# Designing a minibinder against replication protein A 14 kDa subunit

A phenylalanine on a short helix near the end of the target chain is the landmark of this site, with side chains from two binder helices gathered around its ring. The target is the 14 kDa subunit of replication protein A from Blattodea, and the binder is a 64-residue minibinder. All structures and binding outcomes described here are computed rather than measured.

Target sequence: MEEHVIEPRVRVNGGALARHMGRPVSIMGTVLNTHPNGISVELKTTDNQVVTVRMQEPFQEPLSGLVEFHGTVQGKNTVSSDFYLSFPPEFTNNFG

Starting binder sequence: SDLKKISMFKSLGYYALDMRMSEESVKNMYKNFIKYFGITSKKVLKQLKNIYKYTIKLLKEQQQ

Computed backbone of the complex, before any changes:
Amino acid sequence: MEEHVIEPRVRVNGGALARHMGRPVSIMGTVLNTHPNGISVELKTTDNQVVTVRMQEPFQEPLSGLVEFHGTVQGKNTVSSDFYLSFPPEFTNNFG
Amino acid sequence: SDLKKISMFKSLGYYALDMRMSEESVKNMYKNFIKYFGITSKKVLKQLKNIYKYTIKLLKEQQQ
Repeated sequence: MEEHVIEPRVRVNGGALARHMGRPVSIMGTVLNTHPNGISVELKTTDNQVVTVRMQEPFQEPLSGLVEFHGTVQGKNTVSSDFYLSFPPEFTNNFG
Repeated sequence: SDLKKISMFKSLGYYALDMRMSEESVKNMYKNFIKYFGITSKKVLKQLKNIYKYTIKLLKEQQQ
């Protein structure tokens, strides 16, 4: 009987991406920009890096403010993501 | 769901540590989270308080 093996998701900042190449990660930051194609997001991370998040499916709503992405590291500054969680604006006002 | 809210607050705790937020800001974040989501469950409130306390502990250790 085969069982599903779930690789643990590691919380990272922008500087940690290179050492987690190909691994499942969670990364938080504030949205700087979104591409008109609905897939590419520029994220300012907690360590002030700019990370490109590439959604596996186009997002269906404007993304702004604080967002958490789950995905796989594709490059030094790139994450392929299949899940995001937007935080209410009230929480971005307290982080500054 | 309650699990989603607990997970969200855990994420905010790590974010607060990464951002080097003040203890006052983390306290306000904790209070605002409970108010925003209207959390009244005793079990959930206890879990949030534990996350808050742990976040504050780690924040103080960062200041060493």

That landmark is target Phe91, which meets Leu12 from the binder's first helix and Phe33, Tyr36 and Phe37 from its second. The first helix also runs past target Leu85, Phe87, Met28 and Leu66. Along it, binder Ser11 hydrogen-bonds to target Arg11 and Glu68, and binder Asp18 to target Thr46. Each variant is built on the best design so far, called the baseline, and compared with it.

Variant 1. Tyr15→Ile replaces a first-helix aromatic residue that rests against target Met28, Thr46 and Leu66. The predicted interaction loses a great deal of strength against the baseline, and the tyrosine stays. The variant cannot be placed on the target with confidence, so there are no new contacts to inspect. Isoleucine is hydrophobic, but it is probably too short to cover the surface that the tyrosine ring spans.

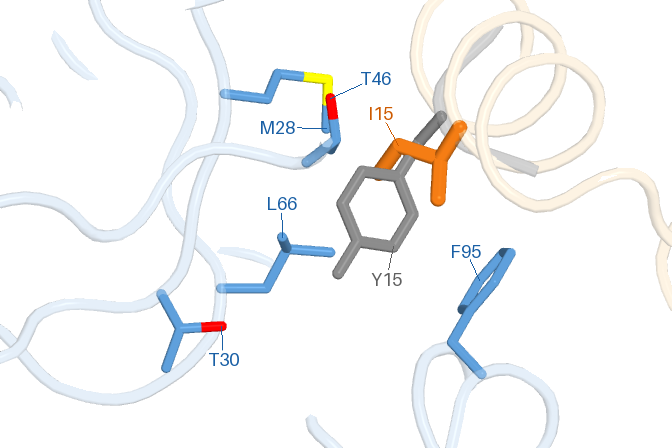
Tyr15→Ile, with the old side chain in gray, the new one in orange, and target Met28, Thr30, Thr46, Leu66 and Phe95 in blue. In every panel, a dashed line is a polar contact in that particular model; a bond that most other predictions lack is treated as absent in the text.

Variant 2. Met8→Arg changes a first-helix residue that lies against target Leu85 and Phe87. Predicted binding is greatly diminished, and the replacement is dropped. Again, no reliable bound arrangement emerges. Both side chains are long and flexible, but arginine ends in a charged group, which is likely costly to take out of water and set beside two nonpolar residues.

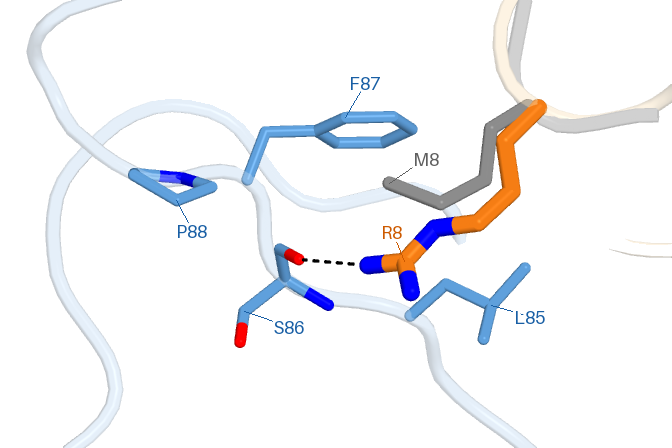
Met8→Arg beside target Leu85, Ser86, Phe87 and Pro88.

Variant 3. Ser7→Pro alters a first-helix position that has no consistent contact with the target. Judged against the baseline, it confers essentially no change in predicted binding and is not carried forward. The proline makes no lasting contact either. Proline often disrupts helices because it lacks a backbone amide hydrogen, and the contacts do not explain why it is tolerated here.

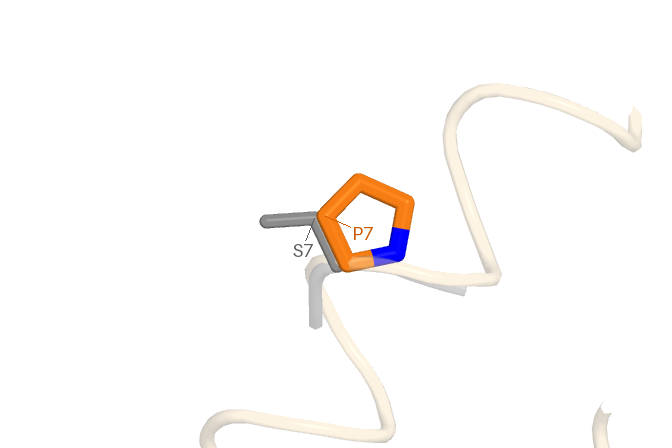
Ser7→Pro, with no target residue near enough to be drawn.

Variant 4. Lys4→Leu replaces a residue early in the first helix that only grazes target Leu85. Modelled binding improves, and this variant becomes the baseline. Leu4 now packs against Leu85, and on the second helix binder Asn32 gains a hydrogen bond to the backbone of target Glu90. The likely reason for the gain is that a compact nonpolar side chain suits the target leucine better than a mobile, charged one, extending the hydrophobic interface.

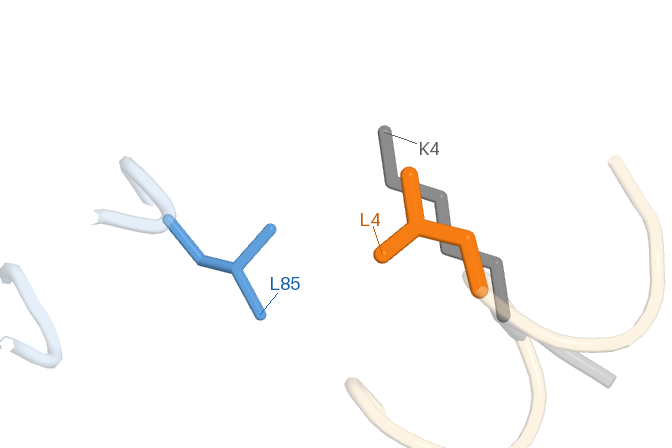
Lys4→Leu beside target Leu85.

Variant 5. Asn32→Leu changes the second-helix residue that now hydrogen-bonds to the backbone of target Glu90. The replacement probably makes little difference to binding, according to the prediction, so Asn32 stays. Leucine cannot make that side-chain bond and instead touches target Glu90, Phe91 and Phe95. Binder Met29 also gains contact with target Phe95, and binder Phe37 with target Pro88. The added packing may roughly repay the lost bond, a reminder that more contacts need not mean a better design.

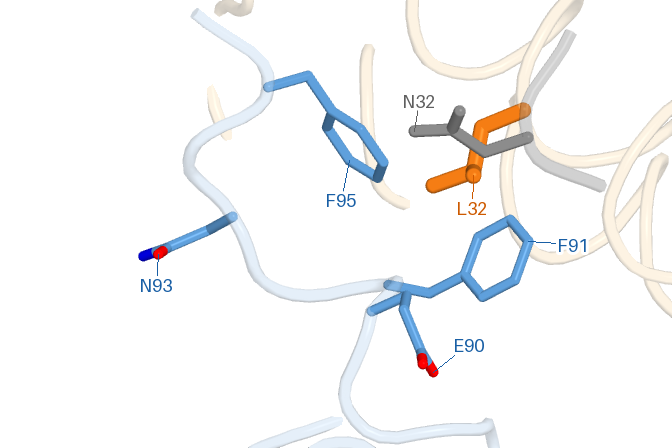
Asn32→Leu with target Glu90, Phe91, Asn93 and Phe95.

Variant 6. Leu12→Met alters the first-helix residue that sits against target Phe87 and Phe91. Computed affinity is reduced, and the baseline keeps its leucine. Methionine reaches the same two rings, so the contacts alone do not account for the loss. One possibility is that leucine's shape fits this space more closely than an unbranched, more flexible chain does.

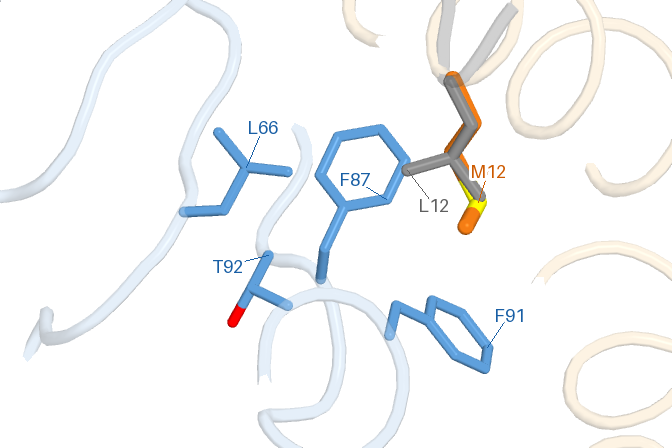
Leu12→Met among target Leu66, Phe87, Phe91 and Thr92.

Variant 7. Met19→His replaces a residue late in the first helix that leans on target Thr46. The modelled interaction is much weaker than the baseline's, and the variant is set aside. Histidine still touches Thr46, but binder Tyr15 no longer does. A rigid, polar ring may fit poorly where methionine can bend, disturbing the tyrosine one helical turn away.

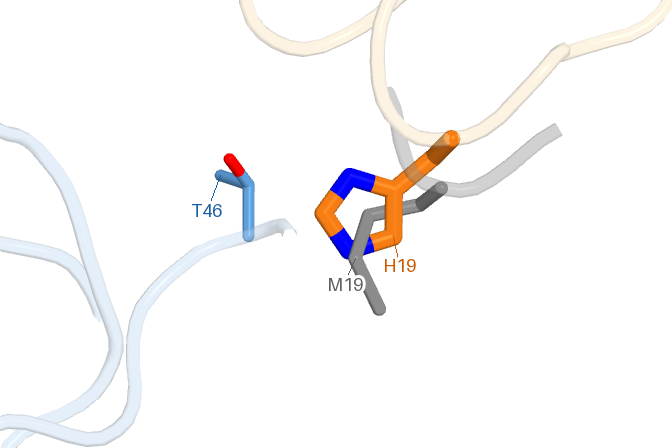
Met19→His next to target Thr46.

Variant 8. Leu4→Tyr puts an aromatic ring in place of the leucine that contacts target Leu85. Predicted binding is diminished, so Leu4 is retained. The tyrosine finds no stable partner on the target, although binder Met8 picks up a contact with target Phe91. The longer, flatter side chain apparently cannot settle against Leu85 as leucine does.

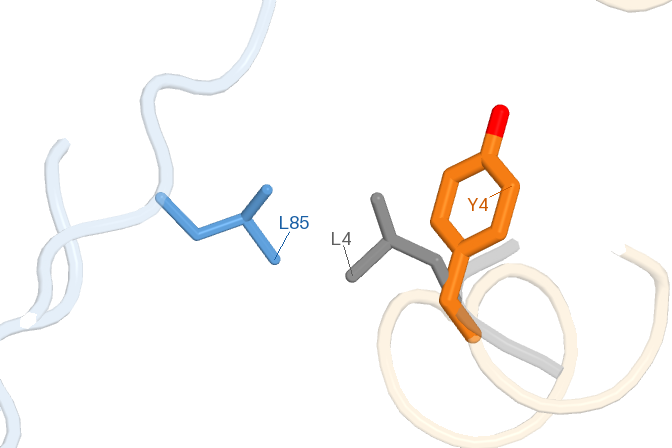
Leu4→Tyr beside target Leu85.

Variant 9. Met8→Leu changes a residue that, in the current baseline, rests on target Phe87. Compared with that baseline, it confers sharply diminished predicted binding and is discarded. No dependable model of the complex results. Because both charged arginine and nonpolar leucine fare badly here, charge cannot be the whole explanation. The position seems to need methionine's combination of a slender, flexible shape and nonpolar character.

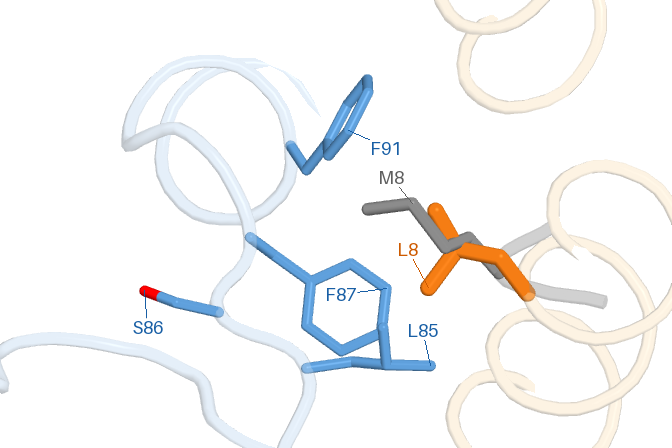
Met8→Leu with target Leu85, Ser86, Phe87 and Phe91.

Variant 10. Leu12→Ile exchanges the residue touching target Phe87 and Phe91 for its isomer. Computed binding deteriorates, and leucine stays. Isoleucine still meets both rings, but binder Tyr36 and Phe37 lose target Phe91, with Phe37 gaining target Pro88. The bond from binder Asn32 to target Glu90 also disappears. Branching closer to the backbone may shift how the second helix sits. Together with the methionine result, this suggests that exact shape matters at position 12.

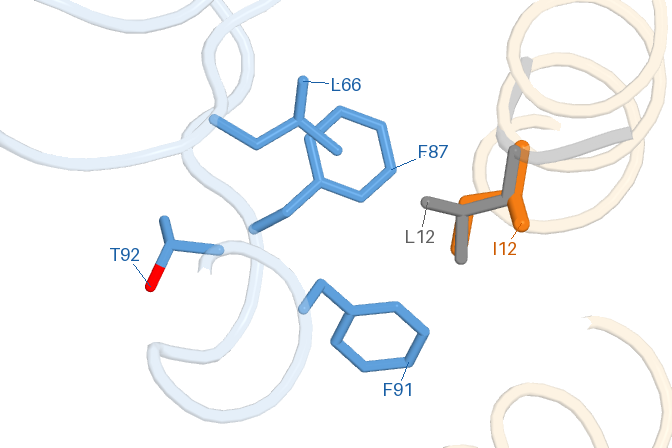
Leu12→Ile among target Leu66, Phe87, Phe91 and Thr92.

Variant 11. Phe33→Ser puts a small polar residue in place of a second-helix ring that contacts target Phe91. The replacement is expected to impair binding and is not kept. Serine still touches Phe91, but it offers far less nonpolar surface. It probably covers the target ring less completely, even though the pair remains in contact.

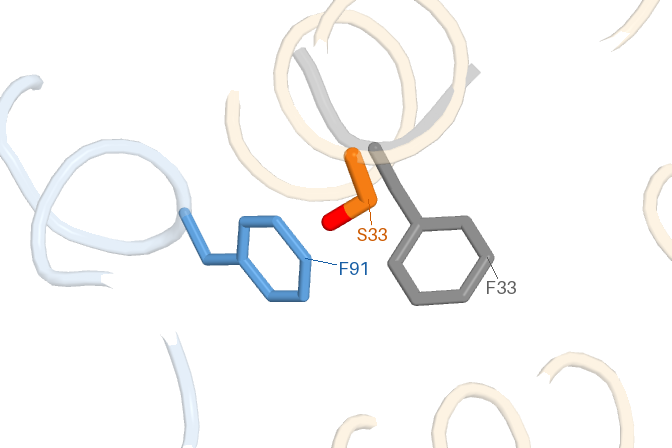
Phe33→Ser next to target Phe91.

Variant 12. Phe37→Asp changes another second-helix ring lying against target Phe91. Predicted affinity falls steeply, and the baseline is unchanged. Aspartate has no sustained contact with the target. Binder Tyr36 also loses Phe91, and binder Asn32 loses its bond to target Glu90, while binder Phe33 gains target Pro88. A short, charged side chain likely both leaves a gap in the aromatic cluster and resists burial there.

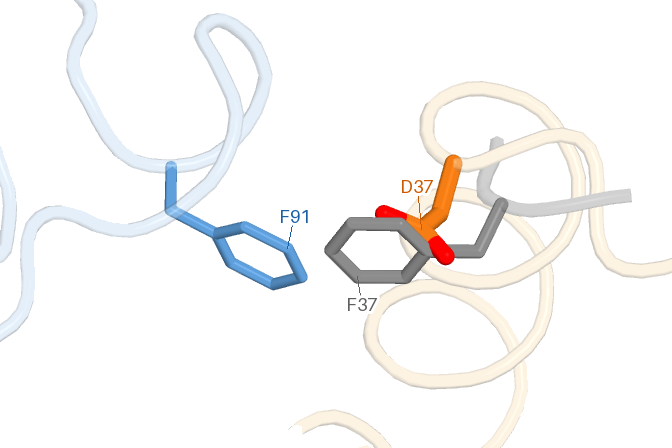
Phe37→Asp next to target Phe91.

Variant 13. Phe33→Leu swaps the ring that meets target Phe91 for an aliphatic side chain. The computed interaction loses strength against the baseline, so Phe33 remains. Leucine touches target Pro88 and Phe91, and binder Met29 gains target Phe95. However, binder Tyr36 and Phe37 come away from Phe91, and the bond from binder Asn32 to target Glu90 is lost. Since neither serine nor leucine matches phenylalanine, the ring's size and flatness probably help to organize this cluster.

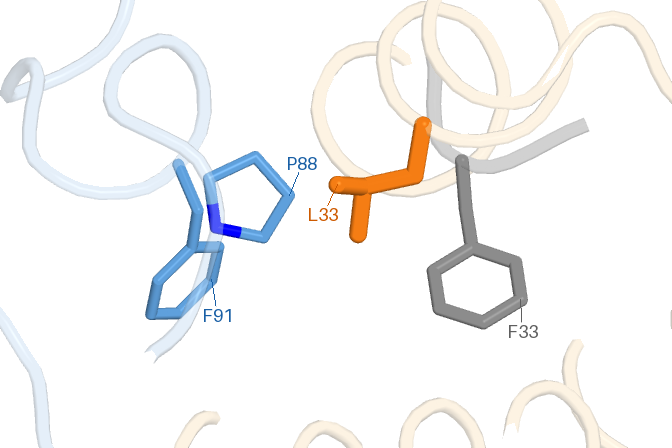
Phe33→Leu with target Pro88 and Phe91.

Variant 14. Leu4→Arg replaces the leucine packed against target Leu85 with a long, basic residue. Binding is diminished in the prediction, and Leu4 is kept. Arginine only brushes Leu85, and binder Asn32 loses its hydrogen bond to target Glu90. This resembles the starting design with its lysine, and supports the inference that the position favors a compact hydrophobic side chain.

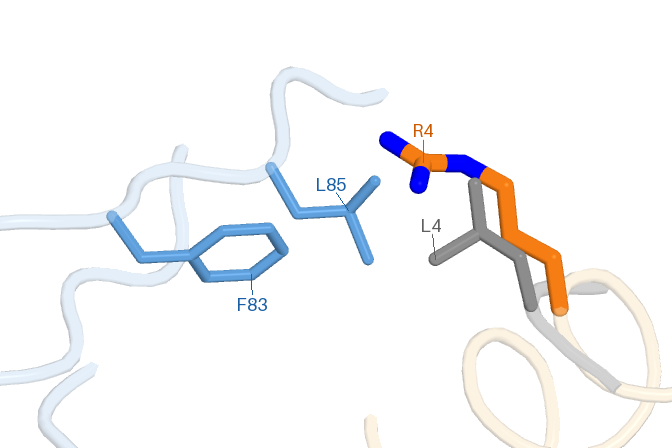
Leu4→Arg beside target Phe83 and Leu85.

Variant 15. Tyr15→Val shortens a residue that, in this baseline, contacts target Met28, Thr46, Leu66 and Thr92. Relative to the baseline, it confers far weaker predicted binding and is dropped. Valine keeps Met28 and Thr46 and picks up target Phe95, but misses Leu66 and Thr92. Binder Leu12 and Met19 also gain Phe95, while Met19 loses Thr46 and binder Asn32 loses its bond to target Glu90. As with isoleucine, a short branched side chain seems unable to fill the tyrosine's space, even when the surroundings rearrange.

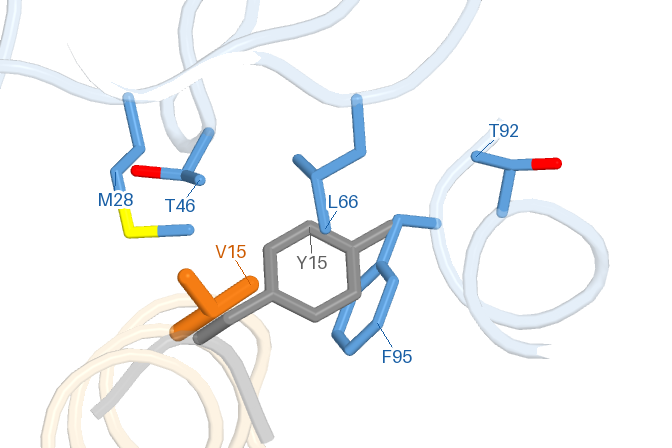
Tyr15→Val among target Met28, Thr46, Leu66, Thr92 and Phe95.

Variant 16. Met21→Glu alters the loop between the binder's first two helices. This methionine touches target Phe95 in the starting design but has no persistent contact in the current baseline. Modelled binding improves, and the variant, which also carries Leu4, becomes the baseline. Glu21 lies against Phe95 and hydrogen-bonds to the backbone of target Gly96. Nearby, binder Ala16 gains contact with Phe95, binder Ser25 bonds to the backbone of target Asn94, and binder Asn28 packs against Asn94. The new polar link probably helps to hold the end of the target chain where these neighbors can reach it.

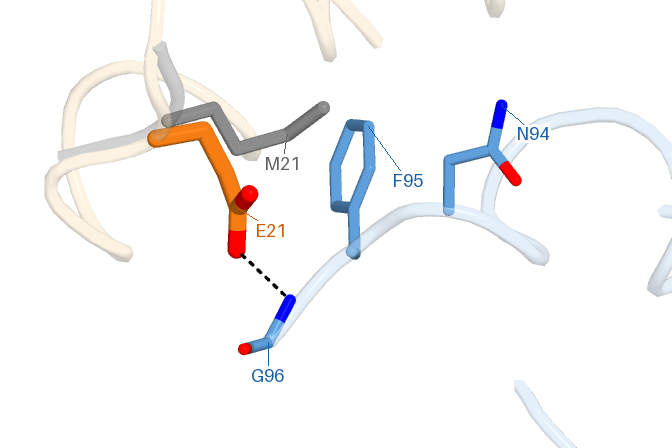
Met21→Glu with target Asn94, Phe95 and Gly96.

Variant 17. Ser11→Met changes a first-helix residue that, in this baseline, touches target Met28 and hydrogen-bonds to target Glu68. The replacement is predicted to impair binding, so serine stays. Methionine contacts target Arg11, Met28 and Glu68, but the hydrogen bond is gone. A small hydroxyl likely suits this partly charged patch better than a larger nonpolar chain, which can cover the charges without satisfying them.

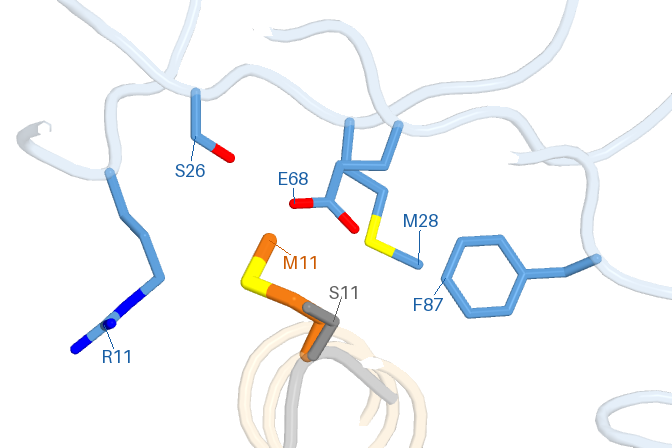
Ser11→Met among target Arg11, Ser26, Met28, Glu68 and Phe87.

The best design overall is Lys4→Leu + Met21→Glu. Its predicted binding is far better than that of the starting design, and its interface is modelled with confidence.

Final binder sequence: SDLLKISMFKSLGYYALDMRESEESVKNMYKNFIKYFGITSKKVLKQLKNIYKYTIKLLKEQQQ

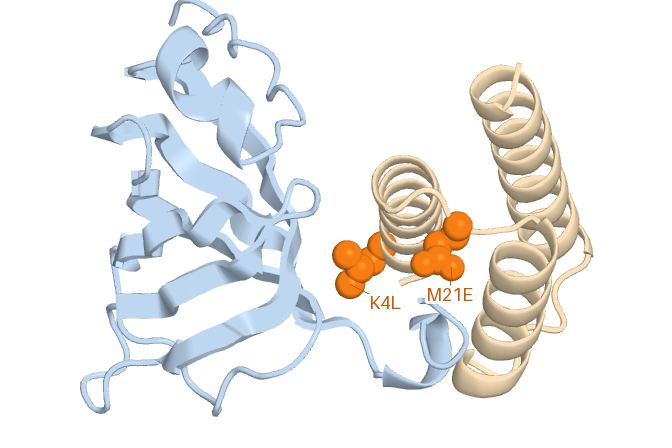
The whole final complex, with the target in pale blue, the binder in pale orange, and the side chains from Lys4→Leu + Met21→Glu as orange spheres.

Against this target, the predictions favor a closely fitted hydrophobic center. On the binder's first helix, that means a flexible methionine at position 8 against target Phe87, leucine at 12 against target Phe87 and Phe91, a broad tyrosine ring at 15 across target Met28, Thr46 and Leu66, and methionine at 19 beside Thr46. On the second helix, they favor phenylalanines at 33 and 37, which join binder Tyr36 around target Phe91.

Around that center, the predictions favor a compact nonpolar leucine at binder position 4 for target Leu85, a small hydrogen-bonding serine at 11 for target Glu68, and glutamate at 21 for the backbone of target Gly96. Positions 7 and 32 each tolerate the one alternative tried. The changes to avoid most, given their large predicted losses, are shrinking Tyr15, putting a charge at 8 or 37, and placing histidine at 19. Even conservative hydrophobic swaps at 8 and 12 lower predicted binding, so a side chain there appears to need a matching shape as well as nonpolar chemistry.